Side-chain swaps in a minibinder against a bacterial Smr/MutS family protein

The starting design was a helical minibinder of 67 residues, and modelling found no reliable way to seat it on its target, a bacterial Smr/MutS family protein. All structures and binding effects described here were predicted by computation, with no experimental measurement behind them.

Target sequence, possibly one domain of the protein: MITEPIAADDDALPDDALPLATELDLHHFLPRECADVVAEYVRAAQEAGMSVVRIIHGKGTGALRRTVHAVLERHPAVRAYRLADDRSGWGATLVELLPA

Starting binder sequence: SEEEKEKAFAFFSQLSEEELEELARAFQQRMQEVYQAPDLSEEEKKEMIRKAIRFMFMLVEYLQEQQ

The two are predicted to dock like this:
């Protein structure tokens, strides 16, 4: 009997929508806003049950990266974080979240 | 809050799947629009960003429950 592999594939949400929601791009915020935005984003992501999120801060001088890492280091929702091993993308940090 | 989540889910249930996907893709642009609003104080902008982030993650949760 013929299976329905196409129907099973159509049940999945598009990965495009979920990655957009689990990724924060800081390039559109003023530098003084970034610490608060990161803290709120990480807390909200934890409350939503996310396990991993991605924060895009760019390579630049490293100032924004250091701001992000300072927030993550002290954030109660963060299990661990590391620079993304992304050879072709923007500078980013992957953040592993504790359960809420 | 559970009340916020119930209101958000009611709103999401009125939207088509395509409209929900467009909303998810527009997340960054929506936050950027808040920061460009000329008549808001810095504190008002921060609060609106907090709310926008919460709203977006409620959308993510809604979409996961529809799977």

Each variant was made from, and compared with, the best design up to that point, called the baseline. Swaps always refer to binder residues.

Y35→M/I53→A, in the second and third helices, was predicted to boost binding greatly and became the baseline. The binder now had a defined pose, with M35 lying against target F29, E33 and V37, and A53 grazing target Y41 and A44. A flexible methionine and a small alanine may have let the helices settle where bulkier side chains could not. There was no trustworthy earlier pose to compare, however, and neither swap was tested alone.

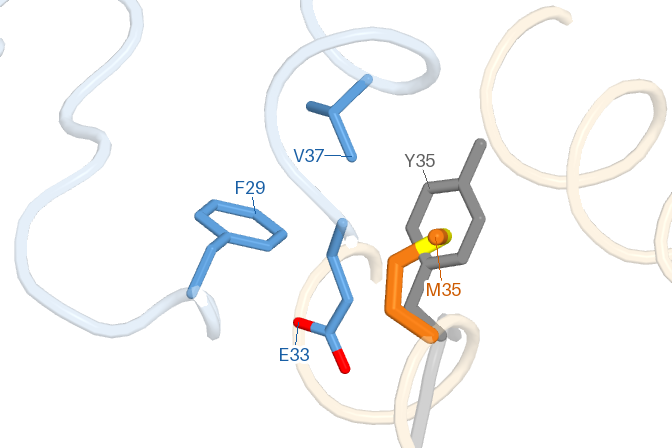
Y35→M near target F29, E33 and V37, with the old binder laid onto the new pose, the old side chain in gray, the new one in orange and target residues in blue. Dashes in these pictures mark polar contacts in a single prediction; some don't hold up in repeat predictions, and the text doesn't count them.

L63→I/Q67→F, near the binder's C-terminus, was predicted to diminish binding sharply and was dropped. L63 had rested on target A17 and L18, whereas isoleucine only brushed L18. The terminal Q67 had touched L18 lightly, and phenylalanine found no lasting partner. Isoleucine branches closer to the backbone than leucine and may have reached this hydrophobic patch less well, though the two swaps were not separated.

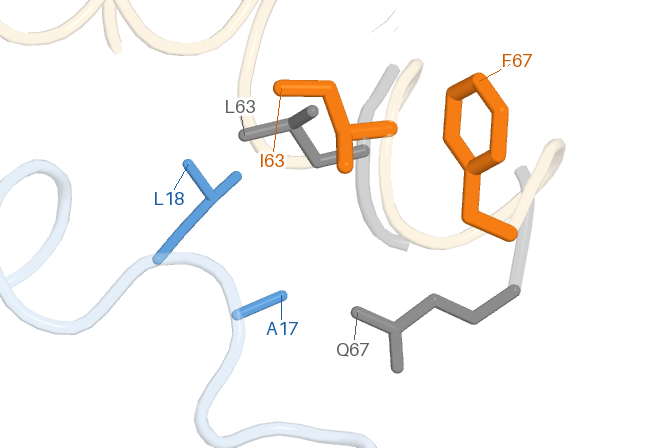
L63→I/Q67→F beside target A17 and L18.

For Q32→I/E42→R, the prediction was a large boost in binding, and the pair joined the baseline. In the third helix, E42 had sat close to the like charge of target D36, and arginine turned that repulsion into a salt bridge. In the second helix, I32 kept the glutamine's contacts with target H28 and F29 while offering their rings a more hydrophobic surface. Either swap could have contributed, and the gain came even though binder E21 and L63 lost touch with target A17, and binder V60 with target L18.

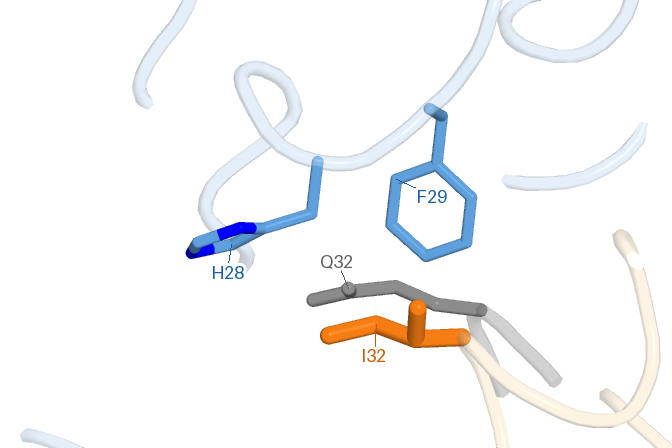
Q32→I next to target H28 and F29.

V60→A, in the third helix, was predicted to be beneficial and was carried forward. Valine had contacted target A21, T22 and M50, while alanine kept only A21. Elsewhere, binder A24, I49 and L63 gained contacts with target L20, V37 and A17 respectively, although binder M56 left target Y41. The smaller side chain probably let the surrounding helices fit more snugly, and alanine also suits a helix better than valine does.

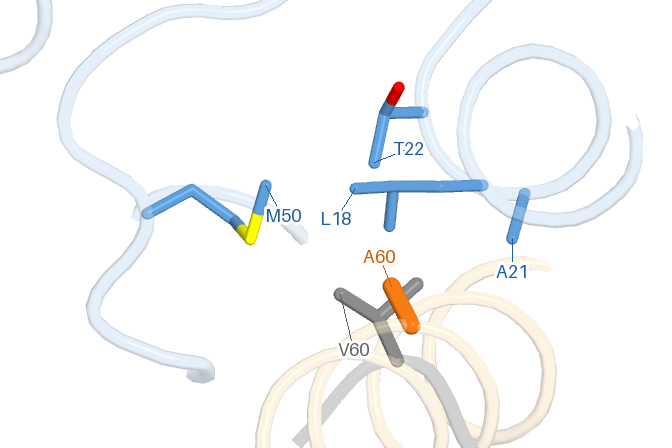
V60→A with target L18, A21, T22 and M50.

F57→I/Q64→E, both in the third helix, was predicted to be strongly deleterious and was not kept. F57 had filled a hydrophobic pocket formed by target Y41, A44, A45, A48, M50 and V53, and isoleucine no longer reached Y41 or V53. E64 lost the glutamine's contact with target L18, and neighbouring binder L63 came away from target A17. A less filled pocket and a new charge beside a hydrophobic patch were both plausible causes.

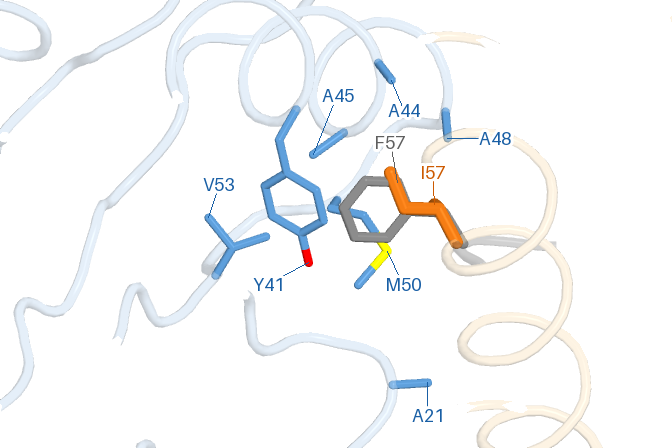
F57→I among target A21, Y41, A44, A45, A48, M50 and V53.

F57→I on its own was predicted to diminish binding severely, so the baseline stood. This time isoleucine touched target Y41, A44, A45 and M50 but missed A48 and V53. Binder M56 picked up target Y41, but binder A24 left target L20, binder L63 left target A17, and binder Q28 lost its hydrogen bond to the L20 backbone. This swap was thus enough for a large predicted loss without Q64→E, suggesting that the aromatic ring both filled the pocket and steadied the wider interface.

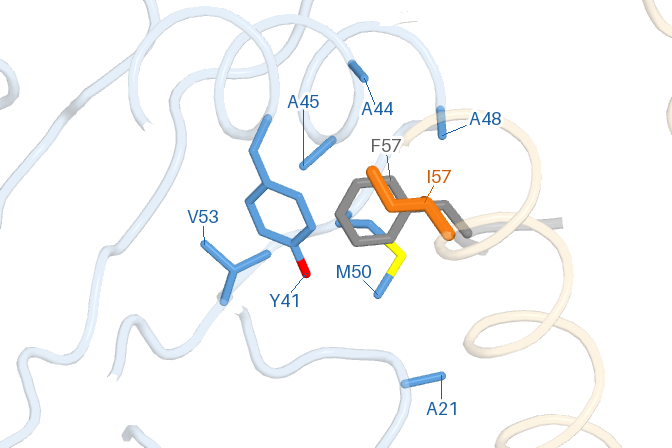
The single F57→I swap with target A21, Y41, A44, A45, A48, M50 and V53.

R50→D/Q67→R came out as deleterious in the prediction and was set aside. R50, in the third helix, had formed a salt bridge with target E40 while lying against the like-charged target R43. Aspartate reversed the arrangement, pairing with R43 but sitting near E40. At the terminus, R67 grazed target L18 and no longer D15. Binder Q28 gained a hydrogen bond to the backbone of target D25, while binder A53 lost target Y41. The short aspartate may have covered this surface less well, but its effect was not isolated.

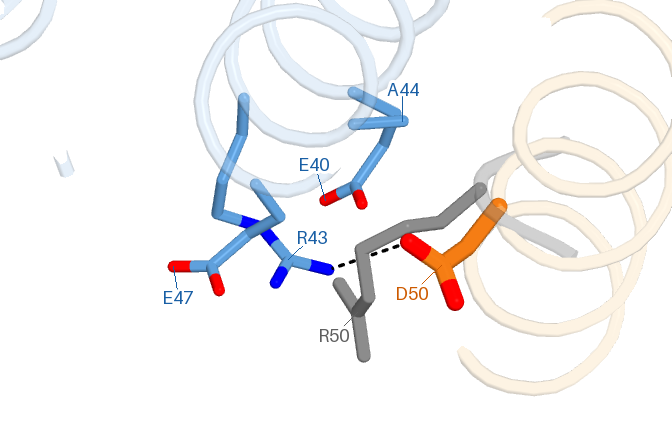
R50→D facing target E40, R43, A44 and E47.

E61→Q, in the third helix, was predicted to be neutral, leaving the baseline unchanged. Glutamate had made no consistent contact, and glutamine formed a hydrogen bond to the backbone of target A48. A bond at the rim of an interface competes with water, which may explain why this one brought no clear benefit.

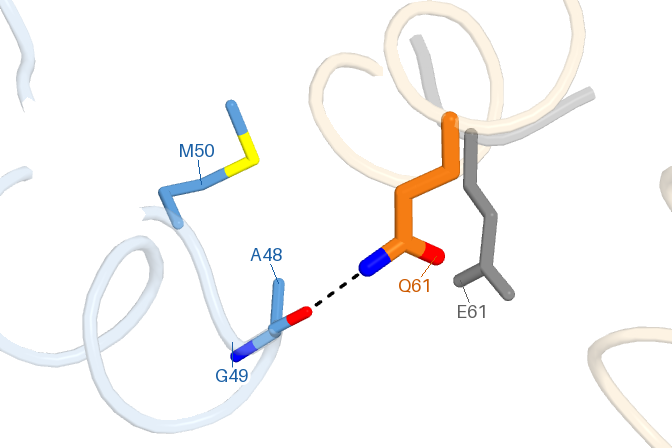
E61→Q near target A48, G49 and M50.

A steep drop in binding was predicted for I49→V/F57→I, and the variant was discarded. I49, in the third helix, had sat firmly against target V37 and E40, which the shorter valine only skimmed. I57 reached most of the pocket but again missed target V53. Binder M56 and A60 gained target Y41 and T22 respectively, while binder A24, R25 and Q28 all lost their hold on target L20. Since F57→I alone had caused a large predicted loss, the cost of valine at 49 could not be judged.

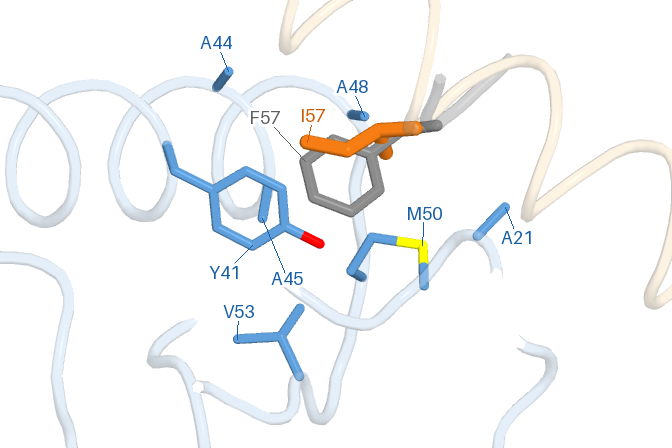
F57→I from the I49→V/F57→I variant, with target A21, Y41, A44, A45, A48, M50 and V53.

Q36→L/A60→Q was predicted to be highly deleterious and went no further. Q36, in the second helix, had lightly touched target H28 and E33, and A60 had rested on target A21. After the swaps, the binder could no longer be placed reliably, so there were no new contacts to read. Crowding by glutamine at 60 would fit the earlier gain from shrinking that residue, but leucine at 36 could also have been responsible.

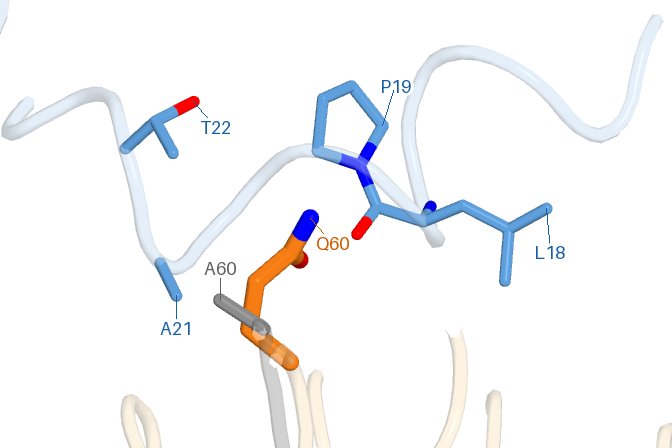
A60→Q beside target L18, P19, A21 and T22.

I49→S/F57→L was predicted to weaken binding substantially and was rejected. The small, polar serine lost target V37 and kept only a glancing contact with E40. Leucine at 57 touched target Y41, A44, A45 and M50 but fell short of A48 and V53. New contacts from binder A24 to target A21 and from binder M56 to target Y41 did not compensate. Leucine seemed to fill the pocket incompletely, as isoleucine had, although serine may have shared in the loss.

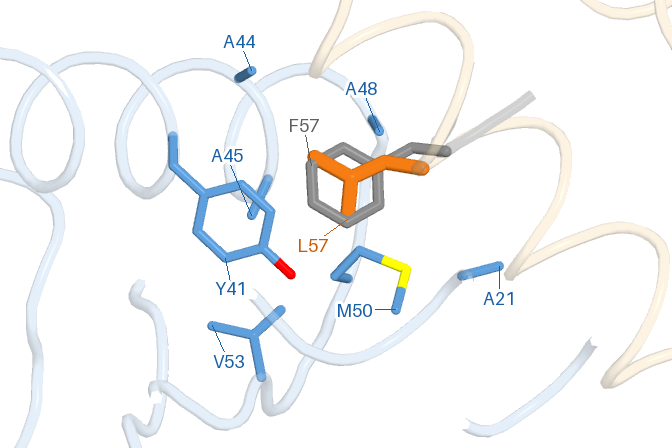
F57→L among target A21, Y41, A44, A45, A48, M50 and V53.

With Q28→T/A60→P, predicted binding fell heavily, and the baseline was retained. Q28, in the second helix, had hydrogen-bonded to the backbone of target L20, while the shorter threonine merely brushed target D25 and F29. P60 still touched target A21, but binder I49 lost target V37. Proline lacks the backbone NH that a helix needs, so a distorted third helix, the missing bond to L20, or both could have accounted for the result.

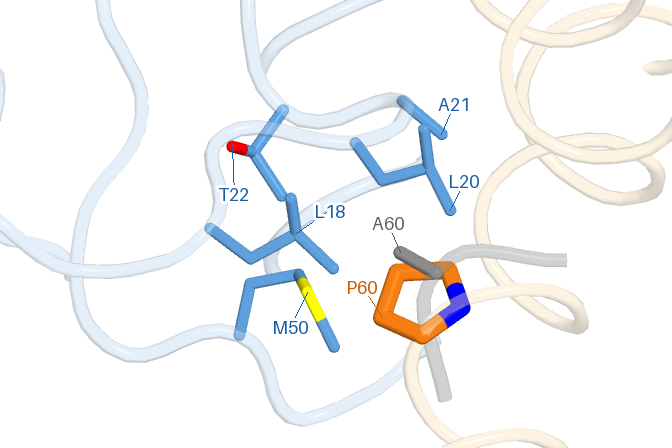
A60→P with target L18, L20, A21, T22 and M50.

M56→L/Q67→H was predicted to leave binding about the same and was not adopted. Leucine took over the methionine's contact with target A21 from the third helix, a conservative exchange of hydrophobic side chains. Histidine gave up the terminal glutamine's faint contacts with target D15 and L18, which suggested that they mattered little.

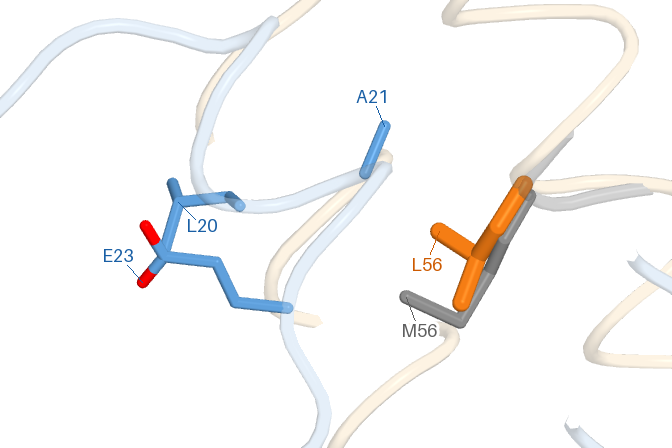
M56→L near target L20, A21 and E23.

Q64→W had a neutral predicted effect, so glutamine stayed. Tryptophan lay against target L18 as glutamine had, and binder E21 gained a contact with target D16. The large ring found no further partners, so this end of the third helix appeared to tolerate bulk without rewarding it.

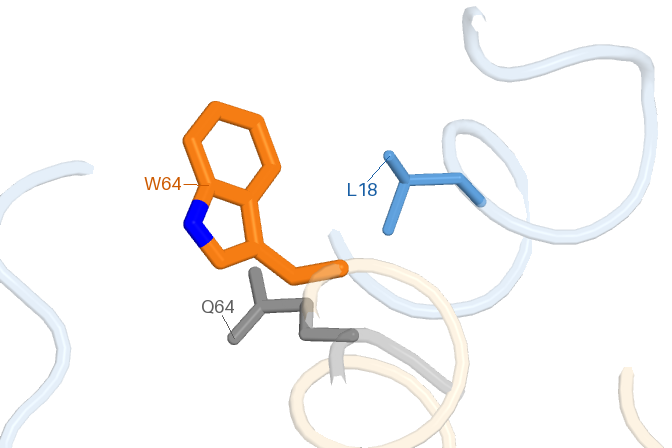
Q64→W against target L18.

R50→Y was predicted to make little difference to binding and was not carried forward. Tyrosine gave up the salt bridge with target E40 but also removed the positive charge beside target R43. It lay along target R43, A44 and E47 and hydrogen-bonded to E47. These gains and losses apparently balanced, indicating that the salt bridge was replaceable.

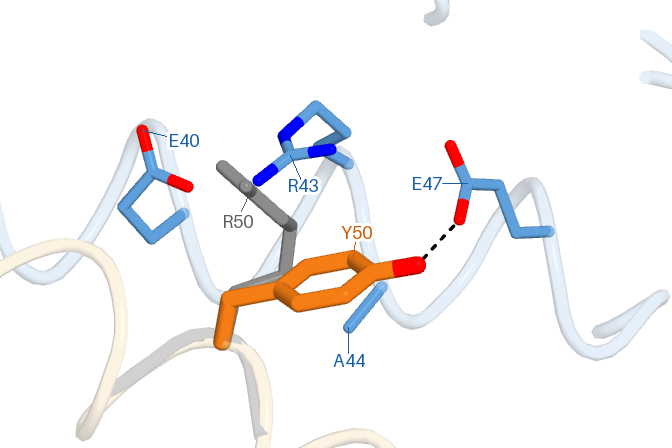
R50→Y with target E40, R43, A44 and E47.

E17→H/R50→M was predicted to diminish binding and was dropped. E17, in the second helix, had grazed target A17, and histidine made no persistent contact. Methionine lay along target R43, A44 and E47, like tyrosine, but formed neither a hydrogen bond nor a salt bridge. Binder E21 gained target D15, while binder I49 lost target V37. Position 50 may need a polar group on a long side chain, though the swap at 17 could not be ruled out.

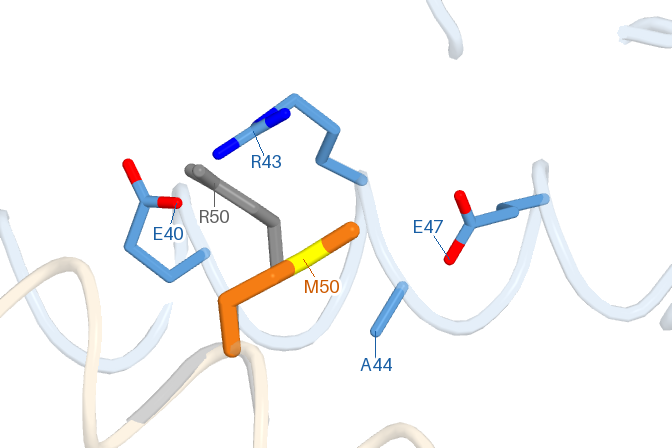
R50→M with target E40, R43, A44 and E47.

The best design overall carried Q32→I/Y35→M/E42→R/I53→A/V60→A. It was predicted to bind far better than the start, through a confidently modelled interface formed by its second and third helices.

Final binder sequence: SEEEKEKAFAFFSQLSEEELEELARAFQQRMIEVMQAPDLSREEKKEMIRKAARFMFMLAEYLQEQQ

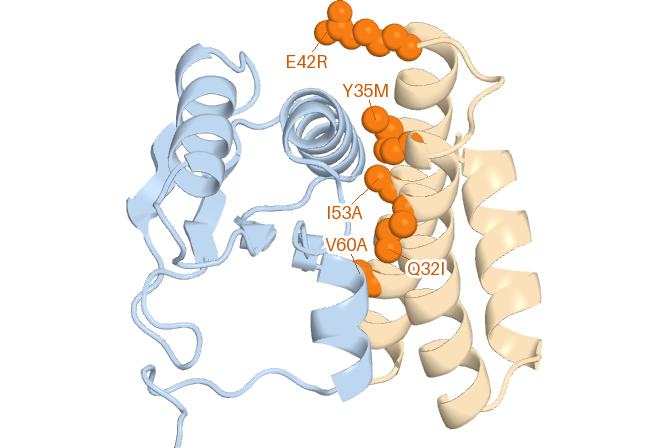
The whole final complex, with the target in pale blue, the binder in pale orange and side chains that differ from the start as orange spheres.

Against this target, the predictions favored phenylalanine at binder position 57, filling the pocket of target Y41, A44, A45, A48, M50 and V53. Along the same helix they favored small side chains, with alanine at 60 against target A21 and, on evidence from a paired swap, at 53 against target Y41. Hydrophobic binder residues covered the surrounding surface, with I32 and M35 on target F29, I49 on target V37, and L63 on target A17 and L18. The favored polar features were a positive charge at binder 42 opposite target D36, binder Q28 bonded to the backbone of target L20, and a long side chain with a polar tip, arginine or tyrosine, at binder 50. Binder positions 56, 61, 64 and 67 accepted some change without predicted gain.

The predictions argued most clearly against replacing binder F57 with a smaller aliphatic residue. With less certainty, because these swaps were only compared in pairs, they also disfavored glutamine or proline at binder 60, an acidic residue facing target D36, shorter side chains at binder 28 and 49, aspartate or methionine at binder 50, and isoleucine at binder 63.